Side-chain substitutions in a minibinder against a DUF982 domain-containing protein

A tyrosine projects from a strand of the target, a DUF982 domain-containing protein from the Rhizobium/Agrobacterium group, toward a helical minibinder of 94 residues. The site continues along that strand and across the target's N-terminal loop. All structures and effects on binding described here are computed, and none has been measured.

Target sequence: MDMKIWDHPVTLEMYGHGHYRIVTSAKEASKVLNNEWPIRHGIFYEKALEMCRSALKGTVEPEESRLQFLKAAEEADIQIVSH

Starting binder sequence: SAEEAELEGLTDAERRRKVEELLEEARRELEKYNRLAAELRERGDEAGLRKAKRAAVAILIKLYERAYRVARYTGDEKLIERVADFFEALLNGV

This is the structural model for those sequences.
């Protein structure tokens, strides 16, 4: 509840080959988007941040934050290794 | 599924032991990879090294998915986060 854990984690390969990041919750996704993301712009980037905040408030389901996070990763050309 | 039904039938103590077994297995796989990688680097076998890396990553992801699923049945968010952190560190060691 507090972290809004996802049923299925997302594993990304970031910054080129061999850099892996596992994301399991809306809380962690928000941190990754704010602190580790390769771009600071984009429609799906902004929506993912919004959905993570909403999931943490309990106003949307955690899965909604996961779906928007995946779209933000695609927007940023980040390889999704597992989801 | 049959796997989900099995996990639902376990106590939390049994689930935690299963997680620990999977983490130990993952450590052994990384150690095995590290020894092989060191030999391949000494020989200059770059194609072999690329193959070994792919195999190690695939194995670690499979073990992670199993461990994550089991950890979720405990409802323990700290355990779930620790499993993810553990495997993230292992993957980045490959």
């Amino acid at each position: 509840m507090d972290m809004k854990i996802w049923d299925h984690p997302v594993t990304l390969e970031m910054y080129g080959h061999g850099h892996y990041r596992i994301v399991t919750s809306a809380k962690e996704a928000s941190k990754v988007l704010n602190n580790e993301w390769p771009i600071r712009h984009g429609i799906f980037y902004e929506k993912a941040l919004e959905m993570c905040r909403s999931a943490l408030k309990g106003t949307v389901e955690p899965e909604e934050s996961r779906l928007q996070f995946l779209k933000a990763a695609e927007e940023a050309d980040i390889q999704i290794v597992s989801h | 599924s049959a796997e989900e039904a099995e996990l639902e039938g376990l106590t939390d103590a049994e689930r935690r032991r299963k997680v620990e077994e999977l983490l130990e297995e993952a450590r052994r796989e990384l150690e095995k990879y590290n020894r092989l990688a060191a030999e391949l680097r000494e020989r200059g076998d770059e194609a072999g090294l690329r193959k070994a890396k792919r195999a190690a990553v695939a194995i670690l992801i499979k073990l992670y998915e199993r461990a994550y699923r089991v950890a979720r049945y405990t409802g323990d968010e700290k355990l779930i986060e620790r499993v993810a952190d553990f495997f993230e560190a292992l993957l980045n060691g490959v």

The binder meets the target with helices 3 and 4. Binder residues V57, L91 and N92 surround the tyrosine, Y20, while E88 lies beside target R21 and I22. Binder Y64 and Y68 cover target P9, and R72, E77 and I80 face the target loop around I5 and D7. Each step makes one substitution in the current lead, which at first is the starting design.

Step 1 makes E88->R on helix 4, and predicted affinity falls sharply. The glutamate forms a salt bridge with target R21 and a hydrogen bond to the backbone of I22. Arginine gives up both and pairs with target E28 instead. Contacts from binder E77, L91 and N92 are also lost, which suggests that the glutamate helps position the whole helix.

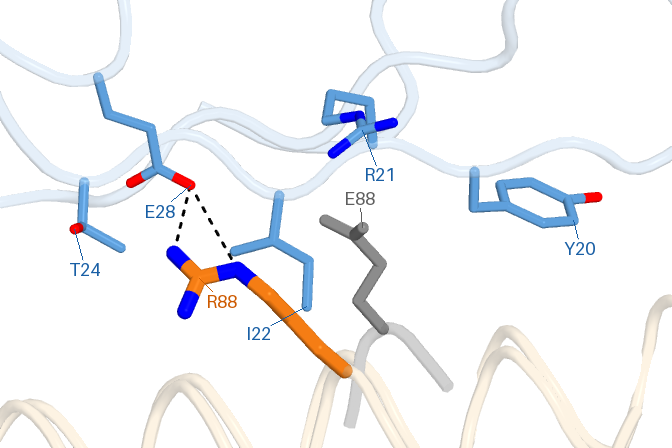
E88->R near target R21, I22 and E28, with the old side chain in gray, the new one in orange and target residues in blue. Each close-up shows one of several predicted models, with close polar atoms joined by dashes; some don't hold up in repeat predictions, and the text doesn't count them.

In step 2, E88->L comes out behind in the prediction. Leucine rests against target Y20, R21 and I22 and removes a negative charge near target E28, but it can form neither the salt bridge nor the backbone hydrogen bond. Nonpolar contact appears to be a poor exchange for those interactions, and E88 stays.

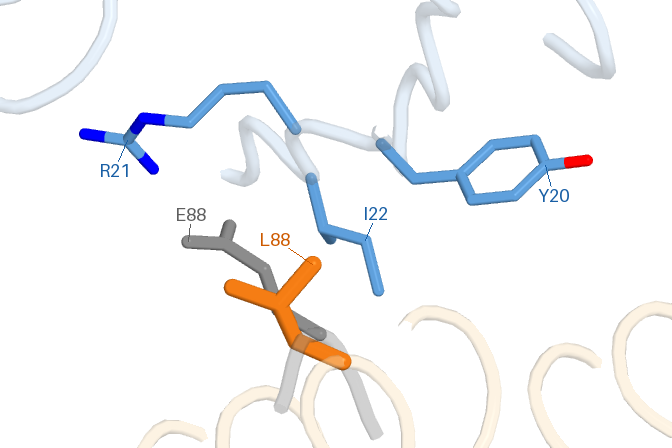
E88->L beside target Y20, R21 and I22.

Step 3 introduces Y68->H on helix 3, and predicted affinity rises by a large margin. Both side chains hydrogen-bond to the backbone of target W6 and lie against P9, while only tyrosine reaches T24 in this comparison. No new contact explains the gain, although the shorter ring may fit the backbone bond more comfortably. This variant becomes the current lead.

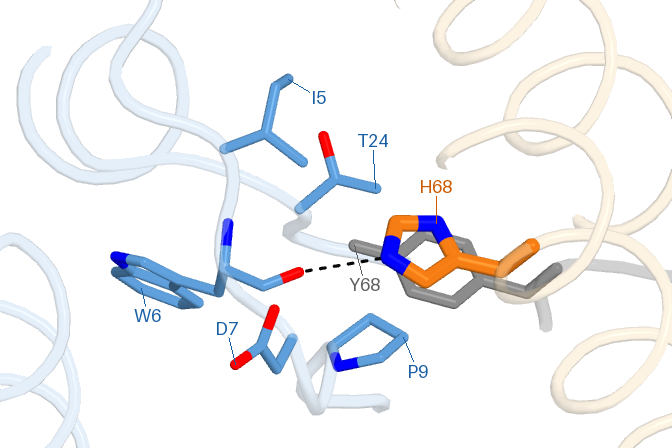
Y68->H with target W6, P9 and T24.

R72->L, in step 4, is favored by the calculation. Arginine at this helix 3 position touches target I5 and D7 and forms a salt bridge with the aspartate, whereas leucine simply rests against D7. The salt bridge thus seems dispensable, but the contacts do not show why leucine does better. L72 is carried forward with H68.

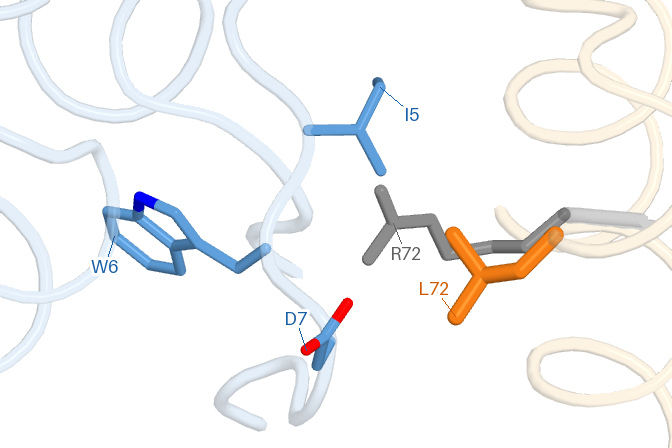
R72->L facing target I5, W6 and D7.

With Y64->Q in step 5, predicted affinity is about the same. Glutamine reaches from helix 3 to target P9 and I22 just as tyrosine does, so an aromatic ring does not seem essential for covering this patch. The current lead is unchanged.

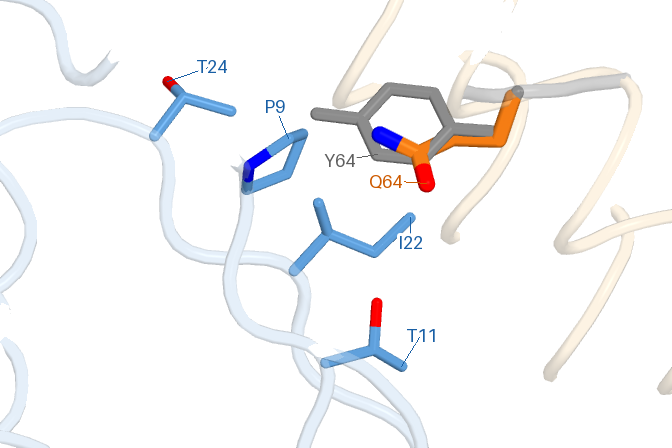
Y64->Q near target P9, T11 and I22.

Step 6, L91->F on helix 4, is disfavored by the calculation. Leucine sits against target Y20 and I22, and phenylalanine keeps those partners while extending to T11. The added contact brings no benefit, perhaps because a broad, rigid ring fits this spot less well than an aliphatic chain. L91 is retained.

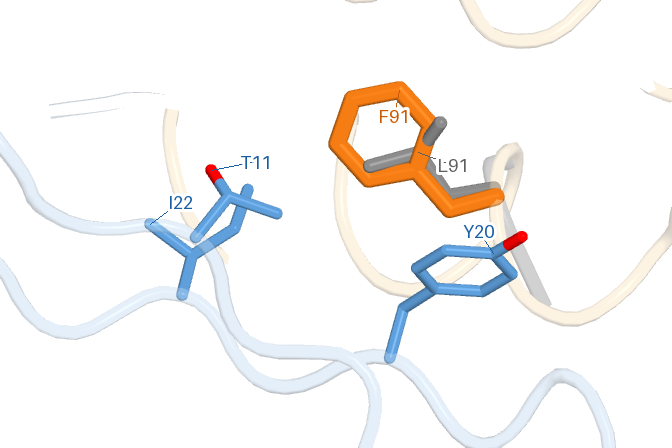
L91->F with target T11, Y20 and I22.

Step 7 makes H68->Y, now in the presence of L72, and the variant comes out behind in the prediction. Tyrosine preserves the bond to the target W6 backbone and the contact with P9, and adds T24. Binder R69 also gains a hydrogen bond to target H8. Despite these additions, the comparison agrees with step 3, and H68 stays.

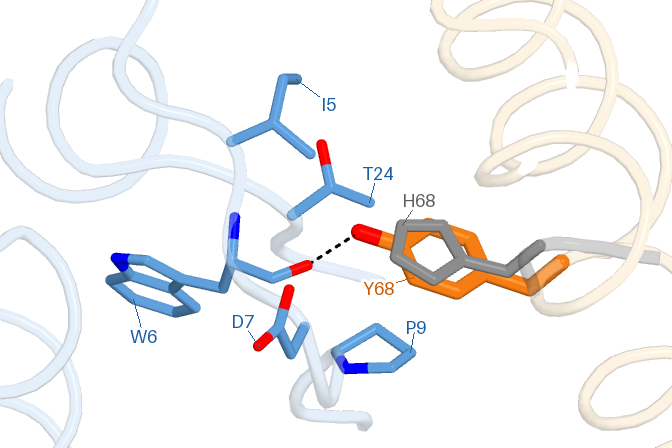
H68->Y beside target W6, P9 and T24.

E81->N in step 8 leaves the prediction essentially level. Both residues touch target M3 from helix 4, and the neutral amide removes a negative charge close to target E28. That repulsion apparently costs little, and the substitution is not kept.

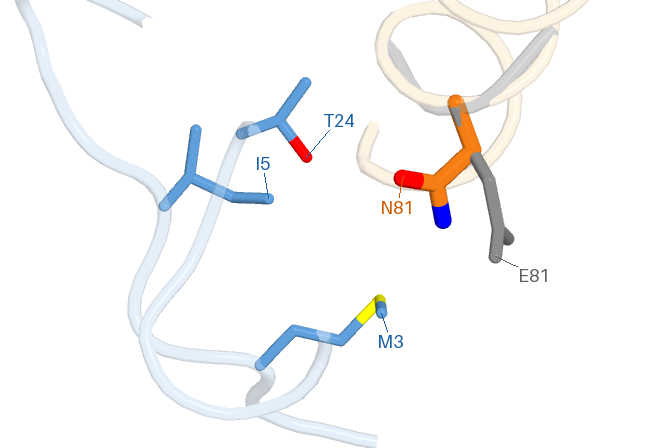
E81->N near target M3, I5 and T24.

In step 9, Y64->H comes out ahead in the prediction. Histidine covers the same target residues, P9 and I22. Elsewhere, binder E77 comes into contact with target D2, and binder D85 and E88 now lie near the like charge of target E28. These changes offer no clear explanation. Since glutamine makes no difference, the compact ring may matter more than smaller size alone. H64 joins H68 and L72 in the current lead.

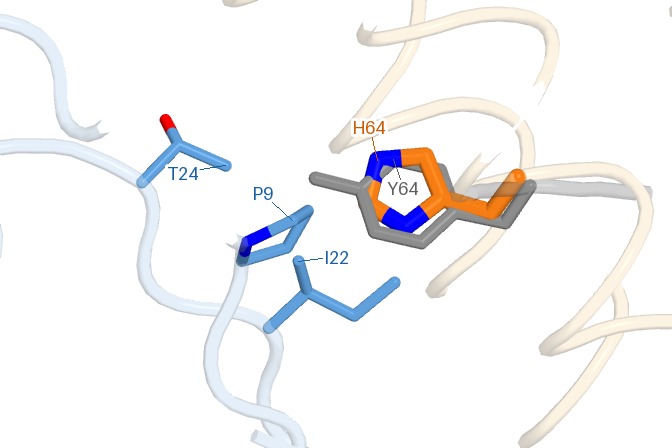
Y64->H with target P9, I22 and T24.

Step 10 tries E81->M, and predicted affinity holds steady. The glutamate now only grazes target M3, while methionine makes fuller contact with it, and binder E88 is no longer close to target E28. Added nonpolar contact so near the target's N terminus seems to be worth little. E81 remains.

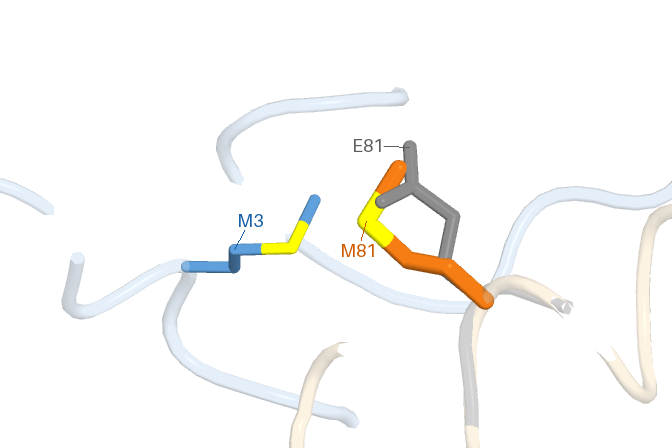
E81->M next to target M3.

With A84->F in step 11, predicted affinity falls. Alanine on helix 4 lies just within reach of target I22 and T24. Phenylalanine presses against T24 and E28, and binder D85 and E88 lose their proximity to E28. A plausible reading is that the ring is too bulky for the gap and shifts the helix. The current lead keeps A84.

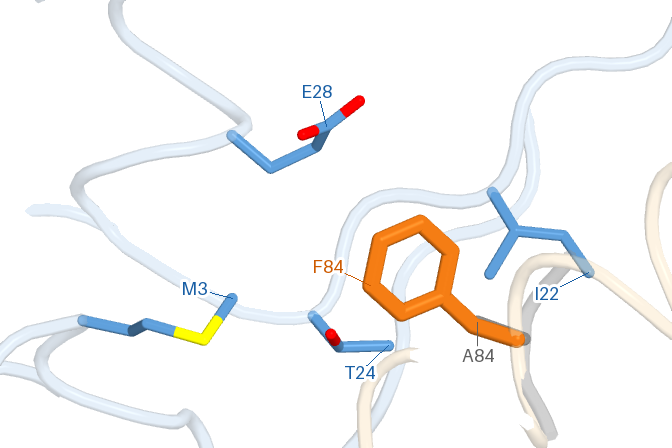
A84->F among target M3, I22, T24 and E28.

V57->N, in step 12, is neither favored nor disfavored by the calculation. On helix 3, valine's nonpolar contact with target Y20 gives way to a hydrogen bond with the same residue, while binder I61 loses touch with target V81 and S82. The gain and losses may offset each other, and V57 stays.

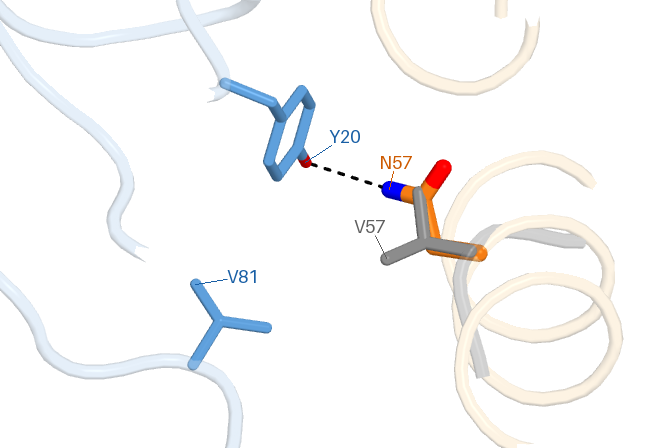
V57->N with target Y20 and V81.

Step 13 makes E65->T on helix 3, with no appreciable change in predicted affinity. Glutamate hydrogen-bonds to target S82, whereas the shorter threonine finds no consistent partner on the target. The bond therefore appears to contribute little. The substitution is not carried forward.

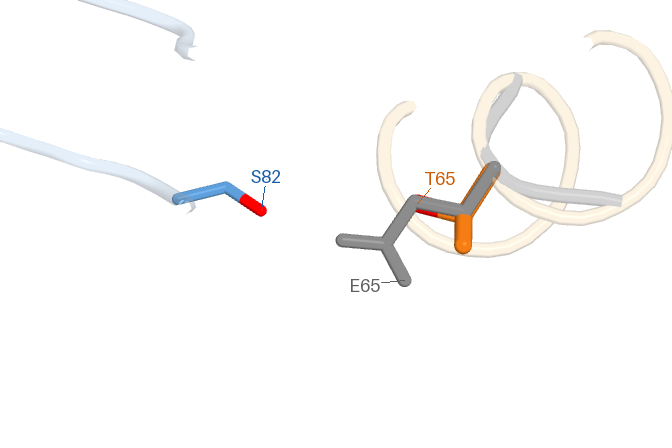
E65->T near target S82.

In step 14, V57->K comes out even with the current lead in the prediction. Lysine both lies along target Y20 and hydrogen-bonds to it, but binder I61 again loses its contacts with target V81 and S82. Position 57 seems to accept quite different ways of meeting the tyrosine, and valine is retained.

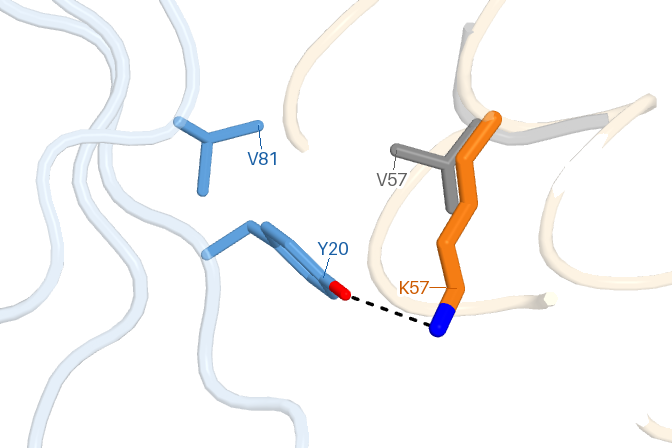
V57->K beside target Y20 and V81.

L72->V in step 15 leaves predicted affinity about where it was. Leucine rests against target I5 and D7, which the shorter valine only brushes, and binder D85 is no longer near target E28. Close packing at this part of the loop does not appear to be required. L72 stays.

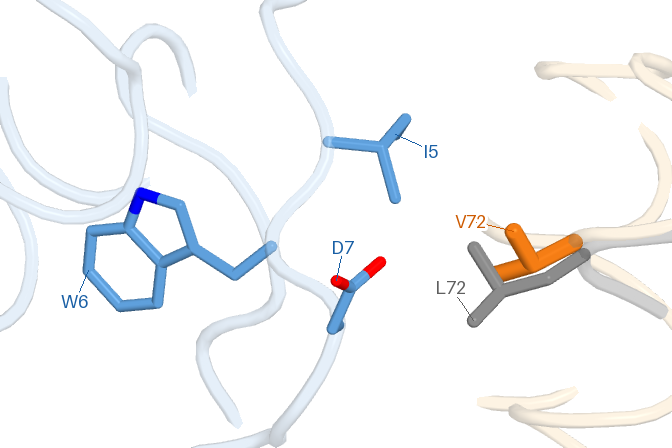
L72->V facing target I5, W6 and D7.

Step 16 makes L72->R, and the calculation shows no clear preference. Arginine keeps the contacts with target I5 and D7 and restores the salt bridge. Binder E81 comes near target E28, while binder D85 and E88 cease to be close to it. The advantage of leucine in step 4 does not recur with H64 present, so it may depend on the surrounding sequence. The current lead keeps leucine.

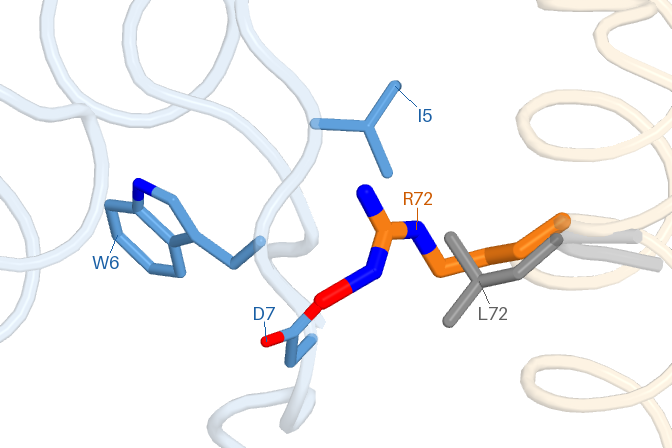
L72->R with target I5, W6 and D7.

For I80->V in step 17, predicted affinity is essentially unchanged. Valine is one carbon smaller but still reaches target I5 from helix 4, so either branched side chain seems adequate for this hydrophobic contact. I80 remains.

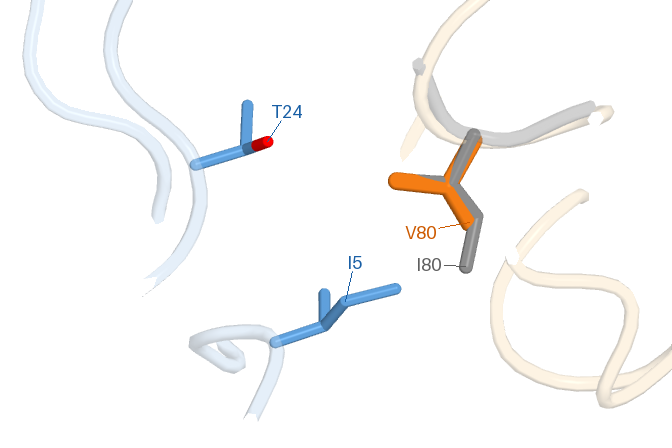
I80->V near target I5 and T24.

Step 18, L91->M, comes out level in the prediction. Methionine touches target Y20 and I22 as leucine does. Together with step 6, this suggests that the position accommodates a flexible nonpolar chain of similar volume more readily than an aromatic ring. Leucine is kept.

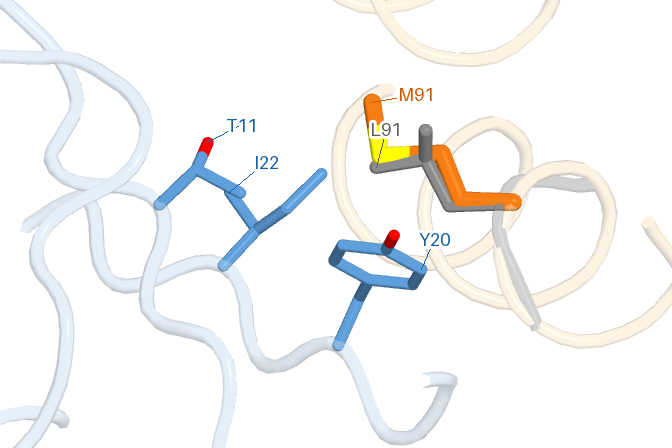
L91->M beside target T11, Y20 and I22.

In step 19, N92->F on helix 4 has little effect on predicted affinity. Asparagine lies against target Y20 and hydrogen-bonds to its backbone, while phenylalanine makes no persistent contact with the target. Binder D85 also ends up farther from target E28. This backbone bond appears expendable, and the current lead is unchanged.

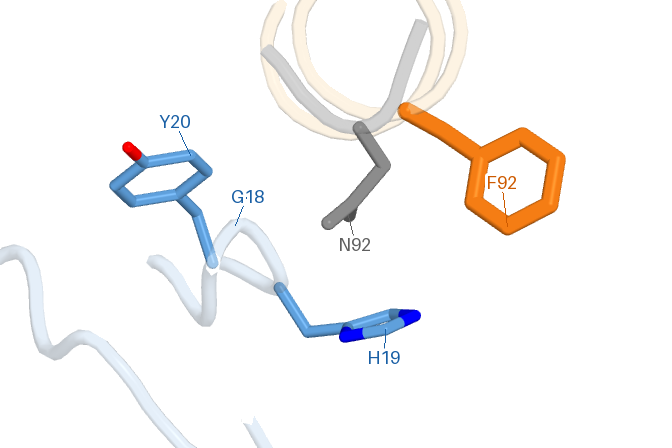
N92->F near target G18, H19 and Y20.

The best design in the series is the lead from step 9, which carries Y64->H, Y68->H and R72->L. It comes out far ahead of the starting design in the prediction, and its interface is modelled with confidence.

Final binder sequence: SAEEAELEGLTDAERRRKVEELLEEARRELEKYNRLAAELRERGDEAGLRKAKRAAVAILIKLHERAHRVALYTGDEKLIERVADFFEALLNGV

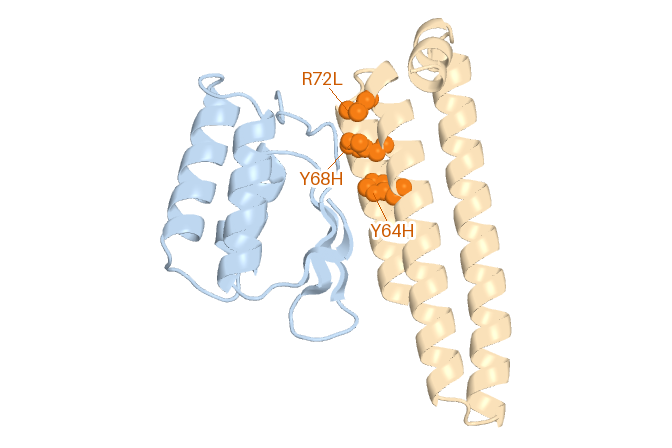
The final complex, with the target in pale blue, the binder in pale orange and the side chains from Y64->H, Y68->H and R72->L as orange spheres.

Against this target, the predictions favor a binder with well-fitted polar side chains at positions 68 and 88. Histidine at 68 bonds to the backbone of target W6 while lying against P9, and it is preferred to tyrosine in both directions of the exchange. Glutamate at 88 pairs with target R21 and bonds to the backbone of I22. Around these, the calculation favors histidine at 64 over target P9 and I22, leucine or methionine at 91 against target Y20 and I22, and the small alanine over phenylalanine at 84. Leucine is a reasonable choice at 72, although valine and arginine do about as well once both histidines are present.

Binder positions 57, 65, 80, 81 and 92 tolerate the individual substitutions tried, even where a hydrogen bond is lost, and removing negative charge near target E28 brings no predicted gain in these variants. The predictions argue against tyrosine at 68, against the bulk of phenylalanine at 84 or 91, and against replacing the carboxylate at 88 with a nonpolar side chain or, above all, a positively charged one.